Side-chain changes in a minibinder against a SPOR domain-containing protein

The target is a SPOR domain-containing protein from Bacteroidota, possibly just one domain of it. The site combines a short helical stretch with neighboring strands and loops.

Target sequence: MAKIAVKTYKEAVEATPDVKNCFQAGLSGLGTNSTKVNAVNTRLFNGSVNIDLCTATKYANENRWDYSFGYNDKAYFIEVHPANTSEVDVVIKKLQWLKNWLSSQAPELNKIKAQTPYYWIQSGKGAILPGSNQARKVAQAGIKPMPSLRLS

The 90-residue starting minibinder: SMTLEEQLAKAQAQLANLLDSIDAYKENIPKLKDLLKKYEAQGNPEGNPLWRASLKMRKQYKANRKLDKIHAKEKKAEIKRLKALIKAAQ

Predicted starting complex, target first:
Amino acid sequence: MAKIAVKTYKEAVEATPDVKNCFQAGLSGLGTNSTKVNAVNTRLFNGSVNIDLCTATKYANENRWDYSFGYNDKAYFIEVHPANTSEVDVVIKKLQWLKNWLSSQAPELNKIKAQTPYYWIQSGKGAILPGSNQARKVAQAGIKPMPSLRLS
Amino acid sequence: SMTLEEQLAKAQAQLANLLDSIDAYKENIPKLKDLLKKYEAQGNPEGNPLWRASLKMRKQYKANRKLDKIHAKEKKAEIKRLKALIKAAQ
């Protein structure tokens, strides 16, 4: 068994042609949305990428995902999006785009994704509450909705 | 590489995001309490996965709101400092 065969978060970003020039220190790639991600140990943040902005020219008419960041050299993928009833399908389409993009264009990022890598950061005042039809739909898609993300 | 004015604008937008998040928690924590009451009225709440999910979510929301309030206070101080630096540079 190979002892270390995977890249660091920065190396995985730099190995991904679509985003190699978009690496940002810490959570800077999230811009003003950096406040929606928190951690017990902020020194473990490995950098970030604005995927939407960085891939906009190449994939102009596609359902691009918003952001990625590294934490403890695992990749996380977050979408900041309103949690209205009609937006569930939009976020699921964005997740499908992300999964396809990871497998075809970003294999090194895909290799280092966290065990629970996909989060929907709900903007606005809405929430997806337990027992709702929306909660069942997002759970089946494998997305964790929340107003902000807190990493341990 | 950012100007003081760009730093201020970013900090102000970050504060607005924190305040919006705090407002979202303030609005939704009572809804989660209502769900807990609903499931408790059905009996056997600890055996109900929806009750357990609502309990966990409410605890997480309360903890996150507290943390967001701390960060908002820190961001307000940063904004005050940036405004003073901009005034001093004029």

The binder meets the site with two helices. All structures and binding outcomes here are computed predictions, and none has been measured in an experiment. Each design is made from, and compared with, the best one so far, called the reference. Changes are always in the binder.

1. Q: L67, on the binder's second helix, rests against target N38. What does L67K do?
A: It is predicted to impair binding, so the starting design remains the reference. The variant cannot be placed reliably on the target. One possibility is that lysine's positive charge sits poorly near target R150.

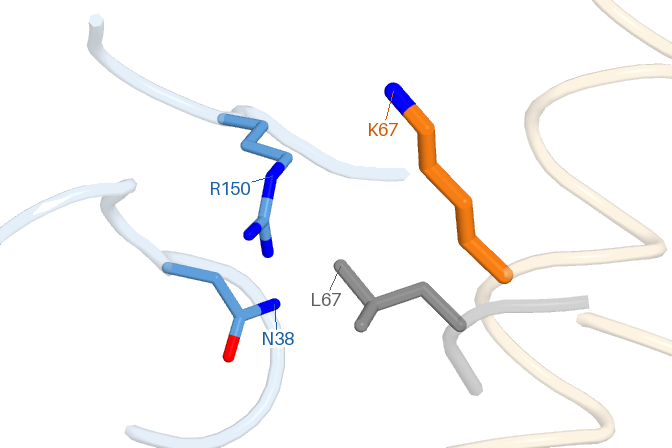
L67K is shown with the old side chain in gray, the new one in orange, and target N38 and R150 in blue. Each close-up shows one of several predicted models, with close polar atoms joined by dashes; some don't hold up in repeat predictions, and the text doesn't count them.

2. Q: K10, on the binder's first helix, has no consistent contact with the target. How does K10F fare?
A: The predicted effect is strongly positive, and this design becomes the reference. F10 lies against target G31 and T32. Binder N17 gains a hydrogen bond to target T32, while binder D20 gains a salt bridge with target K36 and a hydrogen bond to the backbone of target G124. Glycine leaves the loop's backbone accessible to a flat ring, which may anchor this end of the helix.

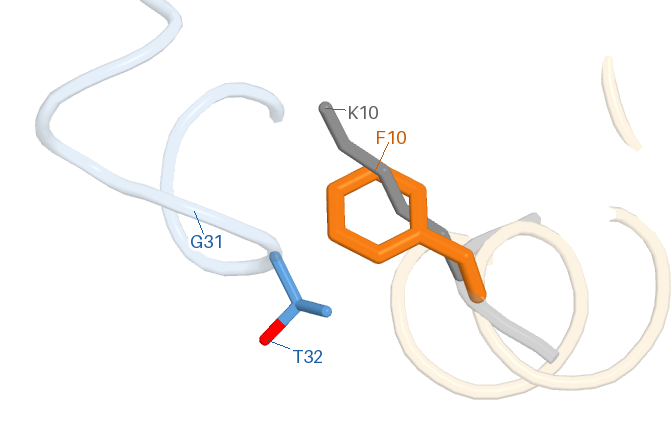
K10F is shown beside target G31 and T32.

3. Q: Binder F10 covers target G31 and T32, binder E27 grazes target K125, and binder L67 touches target N38 and R150. What follows from F10M, E27M and L67I together?
A: The design is predicted to bind much worse and is dropped. M10 keeps the same partners and M27 leans on target K125, but I67 touches only target R150. Hydrogen bonds from binder N64 to the target S148 backbone and from binder H71 to target N38 disappear. Losing the ring or loosening the second helix could each contribute.

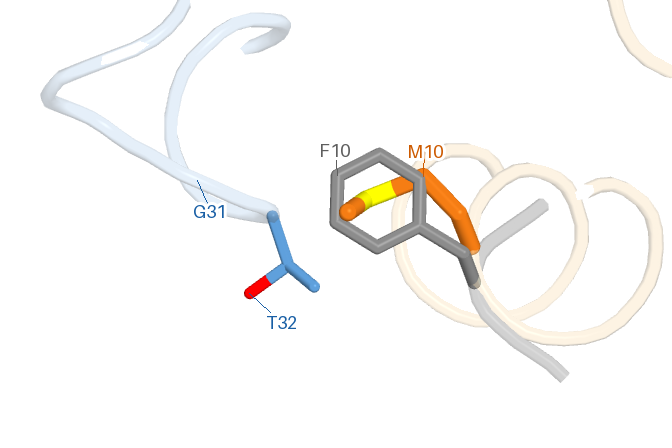
F10M appears with target G31 and T32.

4. Q: Binder Q14 touches target T32 and T35, and hydrogen-bonds to target S34 and, through its own backbone, to T35. Binder E27 brushes target K125, and binder Q60 has no regular partner. What about Q14K, E27Y and Q60R?
A: The calculation strongly disfavors them, and the reference stands. K14 hydrogen-bonds to target N38 and the backbone of target T35 and V37, Y27 meets target K125, and R60 comes close to the like charge of target K144. Binder F10 leaves target G31 and T32 for T35, and binder A13 loses target T32. The helix seems to have slid, and its new hydrogen bonds apparently do not compensate.

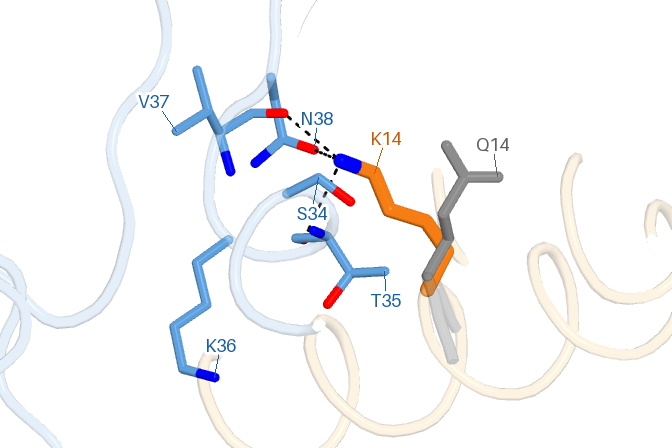
Q14K is shown with target S34, T35, K36, V37 and N38, the old binder laid onto the new pose.

5. Q: Y39, late in the binder's first helix, hydrogen-bonds to the backbone of target P130. What happens with Y39M?
A: It is predicted to be very damaging, so tyrosine stays. No dependable binding arrangement emerges. Methionine has neither the hydroxyl nor the ring, and either might help hold the binder against this loop.

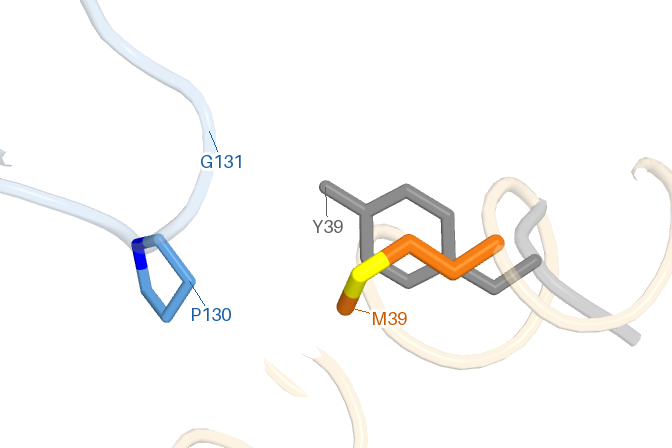
Y39M is laid onto the earlier design's pose near target P130 and G131.

6. Q: N28, on the binder's first helix, sits against target A127. What is the effect of N28Q?
A: It is predicted to improve binding and is carried forward. Q28 keeps that contact and hydrogen-bonds to target Q122 and the backbone of target G126. Binder E27 also gains a bond to that backbone. The extra methylene probably lets the same amide group reach partners that asparagine cannot.

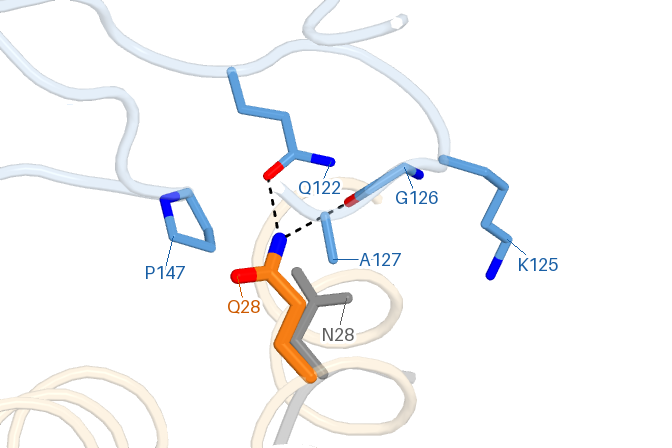
N28Q is shown among target Q122, K125, G126, A127 and P147.

7. Q: Binder Q14 engages target T32, S34 and T35. Binder S21 nestles against target P147, hydrogen-bonding to its backbone and to target K36, and binder S54 skims target P130. How do Q14D, S21M and S54T fare?
A: The predicted effect is strongly negative, and none is kept. The binder's placement becomes uncertain. Aspartate may be too short to replace glutamine, and methionine lacks serine's hydroxyl, but the individual effects cannot be separated.

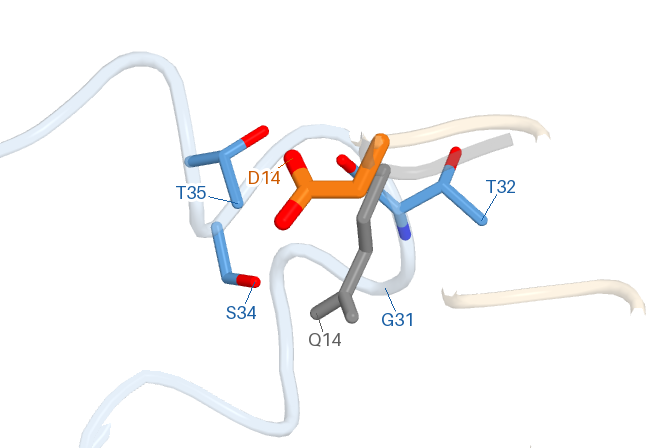
Q14D is overlaid on the earlier design's pose with target G31, T32, S34 and T35.

8. Q: A24, midway along the binder's first helix, touches target P147. What does A24G do?
A: This design is predicted to bind much worse and is set aside, with no trustworthy pose to inspect. Glycine removes the contacting methyl group and makes a helix more flexible, costs that this particular reference may be unable to absorb.

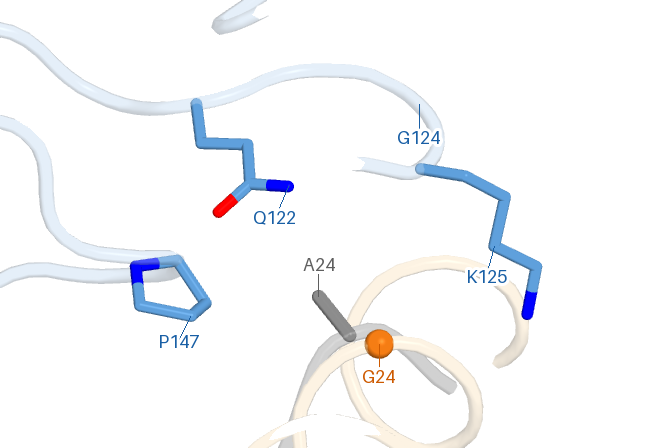
A24G is laid onto the earlier design's pose with target Q122, G124, K125 and P147.

9. Q: Binder D20 pairs with target K36, touches target S123 and bonds to the target G124 backbone. Binder S21 links target K36 and P147, while binder Y39 now only grazes target P130 and G131. What comes of D20S, S21H and Y39Q?
A: They are predicted to impair binding severely, leaving the reference unchanged. The calculation finds no clear way to seat the binder. Serine cannot supply the salt bridge and histidine may crowd the space beside target P147, though no single change can be blamed.

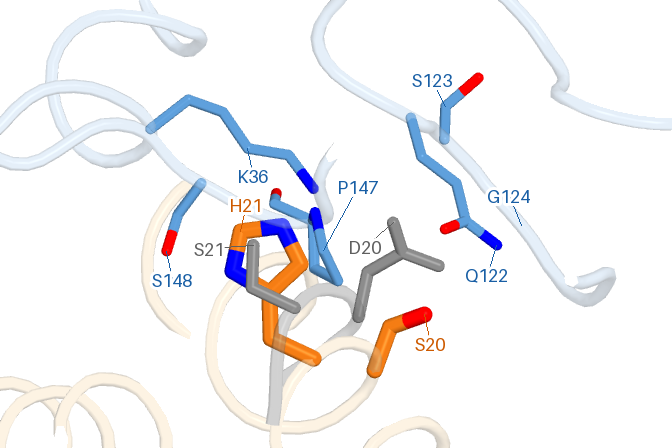
S21H and D20S are overlaid on the earlier design's pose with target K36, Q122, S123, G124, P147 and S148.

10. Q: K75, on the binder's second helix, makes no lasting contact with the target. How does K75L turn out?
A: It is strongly disfavored by the calculation, and lysine is retained. The modelled complex is unreliable, and the contacts do not explain why.

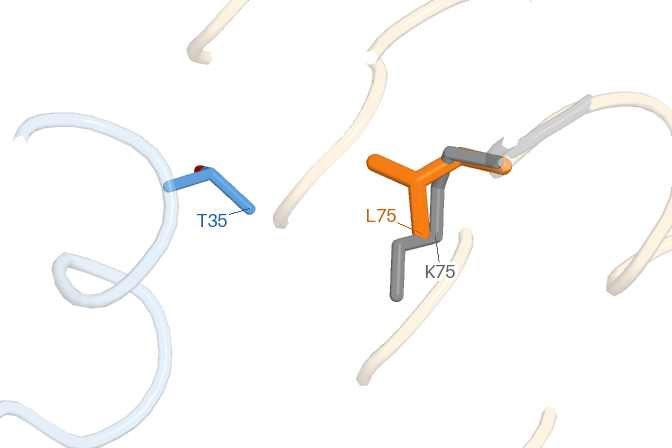
K75L is laid onto the earlier design's pose, with target T35 drawn.

11. Q: Binder L32 lies against target L129 and P130, binder A53 against target P130, and binder L67 against target N38 and R150. What do L32V, A53S and L67N do together?
A: The combination is predicted to be highly damaging and is discarded. Its contacts cannot be read with confidence. Each change shortens a nonpolar side chain or makes it polar, so poorer packing is a plausible shared cause.

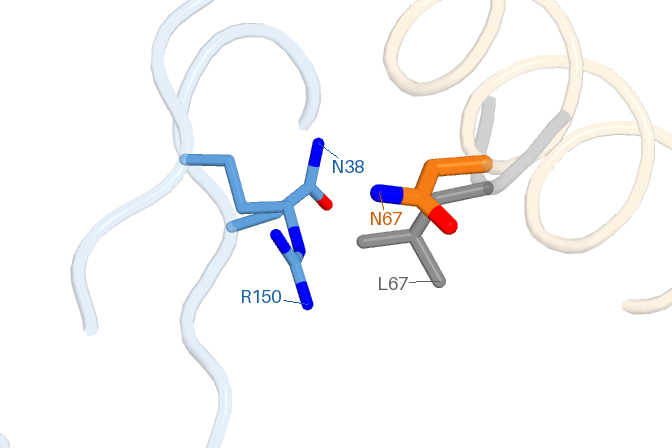
L67N is overlaid on the earlier design's pose beside target N38 and R150.

12. Q: Binder A24 touches target P147. Binder Y61 rests on target M146 and P147 and hydrogen-bonds to the target P145 backbone, and binder L67 meets target N38 and R150. What about A24G, Y61F and L67H?
A: The set is predicted to be advantageous, and all three enter the reference. G24 only skims target P147, F61 keeps the ring contacts without the hydrogen bond, and H67 lies against target R150. Binder E27 gains contact with target K125, binder L35 moves from target L129 to P130, and binder N64 and H71 lose their hydrogen bonds to the target. Histidine's flat ring may suit arginine's flat guanidinium group, but this design alone cannot assign credit. A24G, strongly disfavored by itself, is accommodated here, so its effect seems to depend on the surrounding sequence.

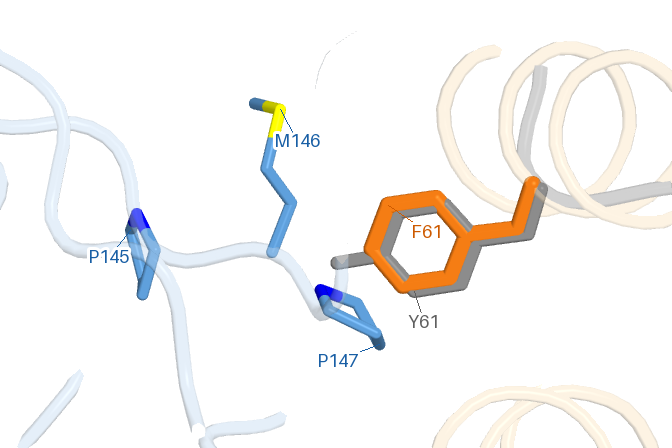
Y61F is shown with target P145, M146 and P147.

13. Q: Binder D20 still forms its salt bridge with target K36 and contacts target S123 and G124. What does D20Y do?
A: The predicted effect is large and negative, so aspartate stays. No well-defined complex results. Tyrosine removes the negative charge and adds bulk, probably a poor match for a spot between a lysine and a loop backbone.

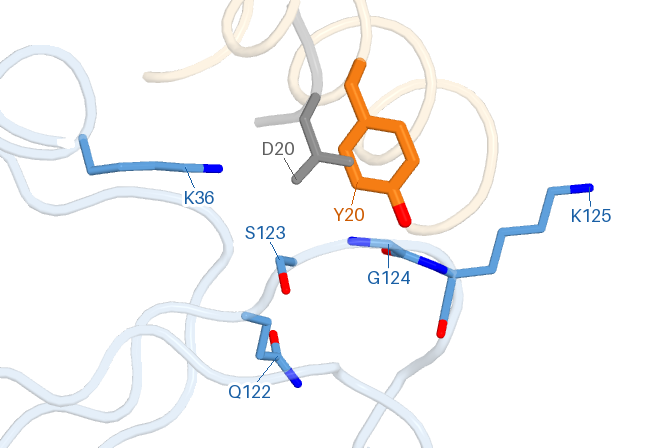
D20Y is laid onto the earlier design's pose with target K36, Q122, S123, G124 and K125.

14. Q: L18, on the binder's first helix, leans on target T35. How does L18I fare?
A: It is predicted to be tolerated, with binding about the same, and the reference keeps leucine. I18 still touches target T35, and binder N17 gains contact with target K36. Either of these similarly sized nonpolar side chains seems to serve.

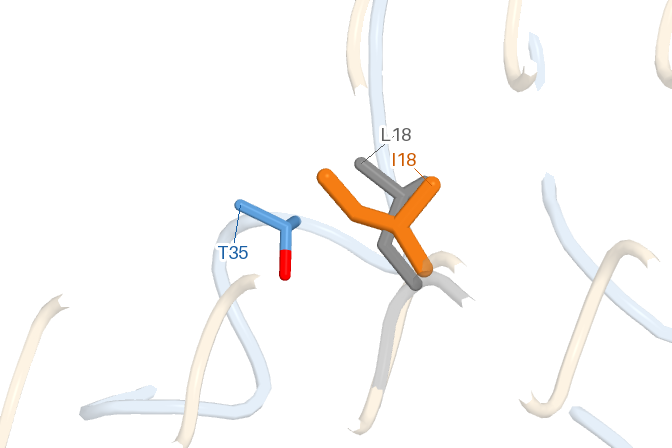
L18I appears beside target T35.

15. Q: Binder S21 hydrogen-bonds to target K36 and the target P147 backbone, binder S54 brushes target P130, and binder H67 lies against target R150. What follows from S21M, S54T and H67L?
A: The design is predicted to bind far worse and is not adopted. Its position on the target is unresolved. S21M and S54T also occur in design 7, which casts suspicion on losing the S21 hydroxyl, but neither is tested alone and H67L could also contribute.

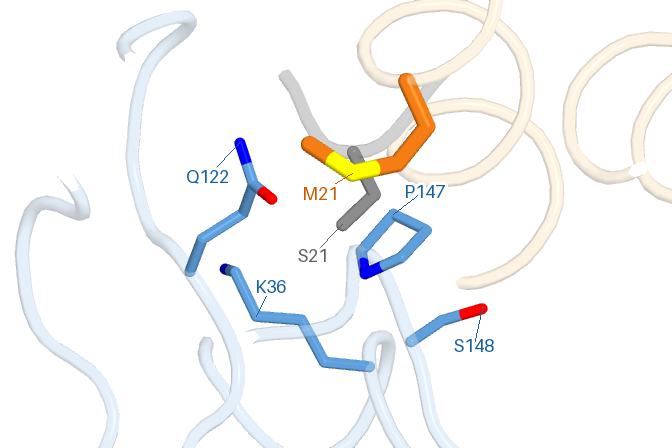
S21M is shown with target K36, Q122, P147 and S148.

16. Q: Binder H67 rests against target R150. What does H67L, a return to the starting residue, do alone?
A: It is predicted to impair binding greatly, so histidine remains. L67 hardly reaches target R150. On the first helix, binder Q14 and N17 lose their backbone hydrogen bonds to target T35 and K36 respectively, and binder D20 loses its salt bridge. Histidine therefore matters in a binder carrying G24 and F61, perhaps by setting how both helices sit.

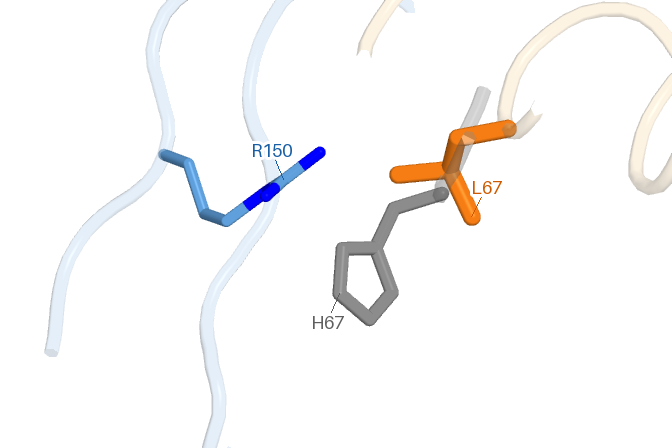
H67L is shown beside target R150.

The best overall is design 12, which carries K10F, A24G, N28Q, Y61F and L67H. It is predicted to bind far better than the start, and its interface is modelled with confidence.

Final sequence: SMTLEEQLAFAQAQLANLLDSIDGYKEQIPKLKDLLKKYEAQGNPEGNPLWRASLKMRKQFKANRKHDKIHAKEKKAEIKRLKALIKAAQ

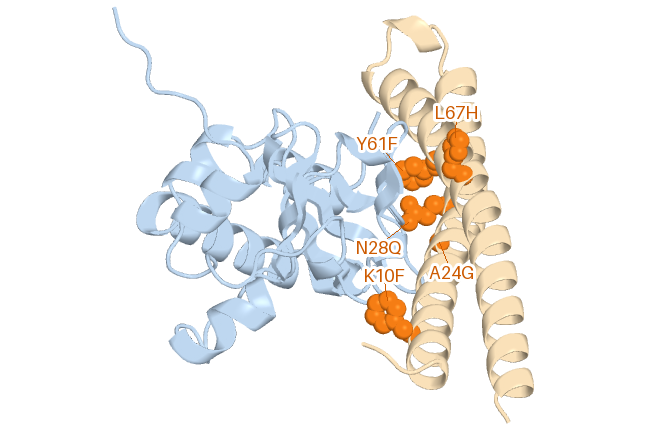
The whole final complex shows the target in pale blue and the binder in pale orange, with side chains that differ from the start as orange spheres.

What, then, does this target want from a binder? Single changes give the clearest evidence. The predictions favor phenylalanine at binder position 10 over target G31 and T32, glutamine's longer amide at 28 to reach target Q122 and G126, and, alongside binder G24 and F61, histidine at 67 against target R150. They also favor keeping a small acidic residue at 20 for target K36, and tyrosine at 39 near target P130. Position 18 accepts leucine or isoleucine.

Less directly, the contacts and combined changes favor glutamine at binder position 14, a small hydroxyl-bearing side chain at 21, aromatic rings at 25 and 61 around target P147, and nonpolar side chains at 32, 35, 50 and 57 around target P130.

The predictions argue against bulk at binder positions 20 and 21, lysine at 67, and glycine at 24 introduced alone. They also disfavor leucine at 75, so a position without a target contact is not necessarily free to change.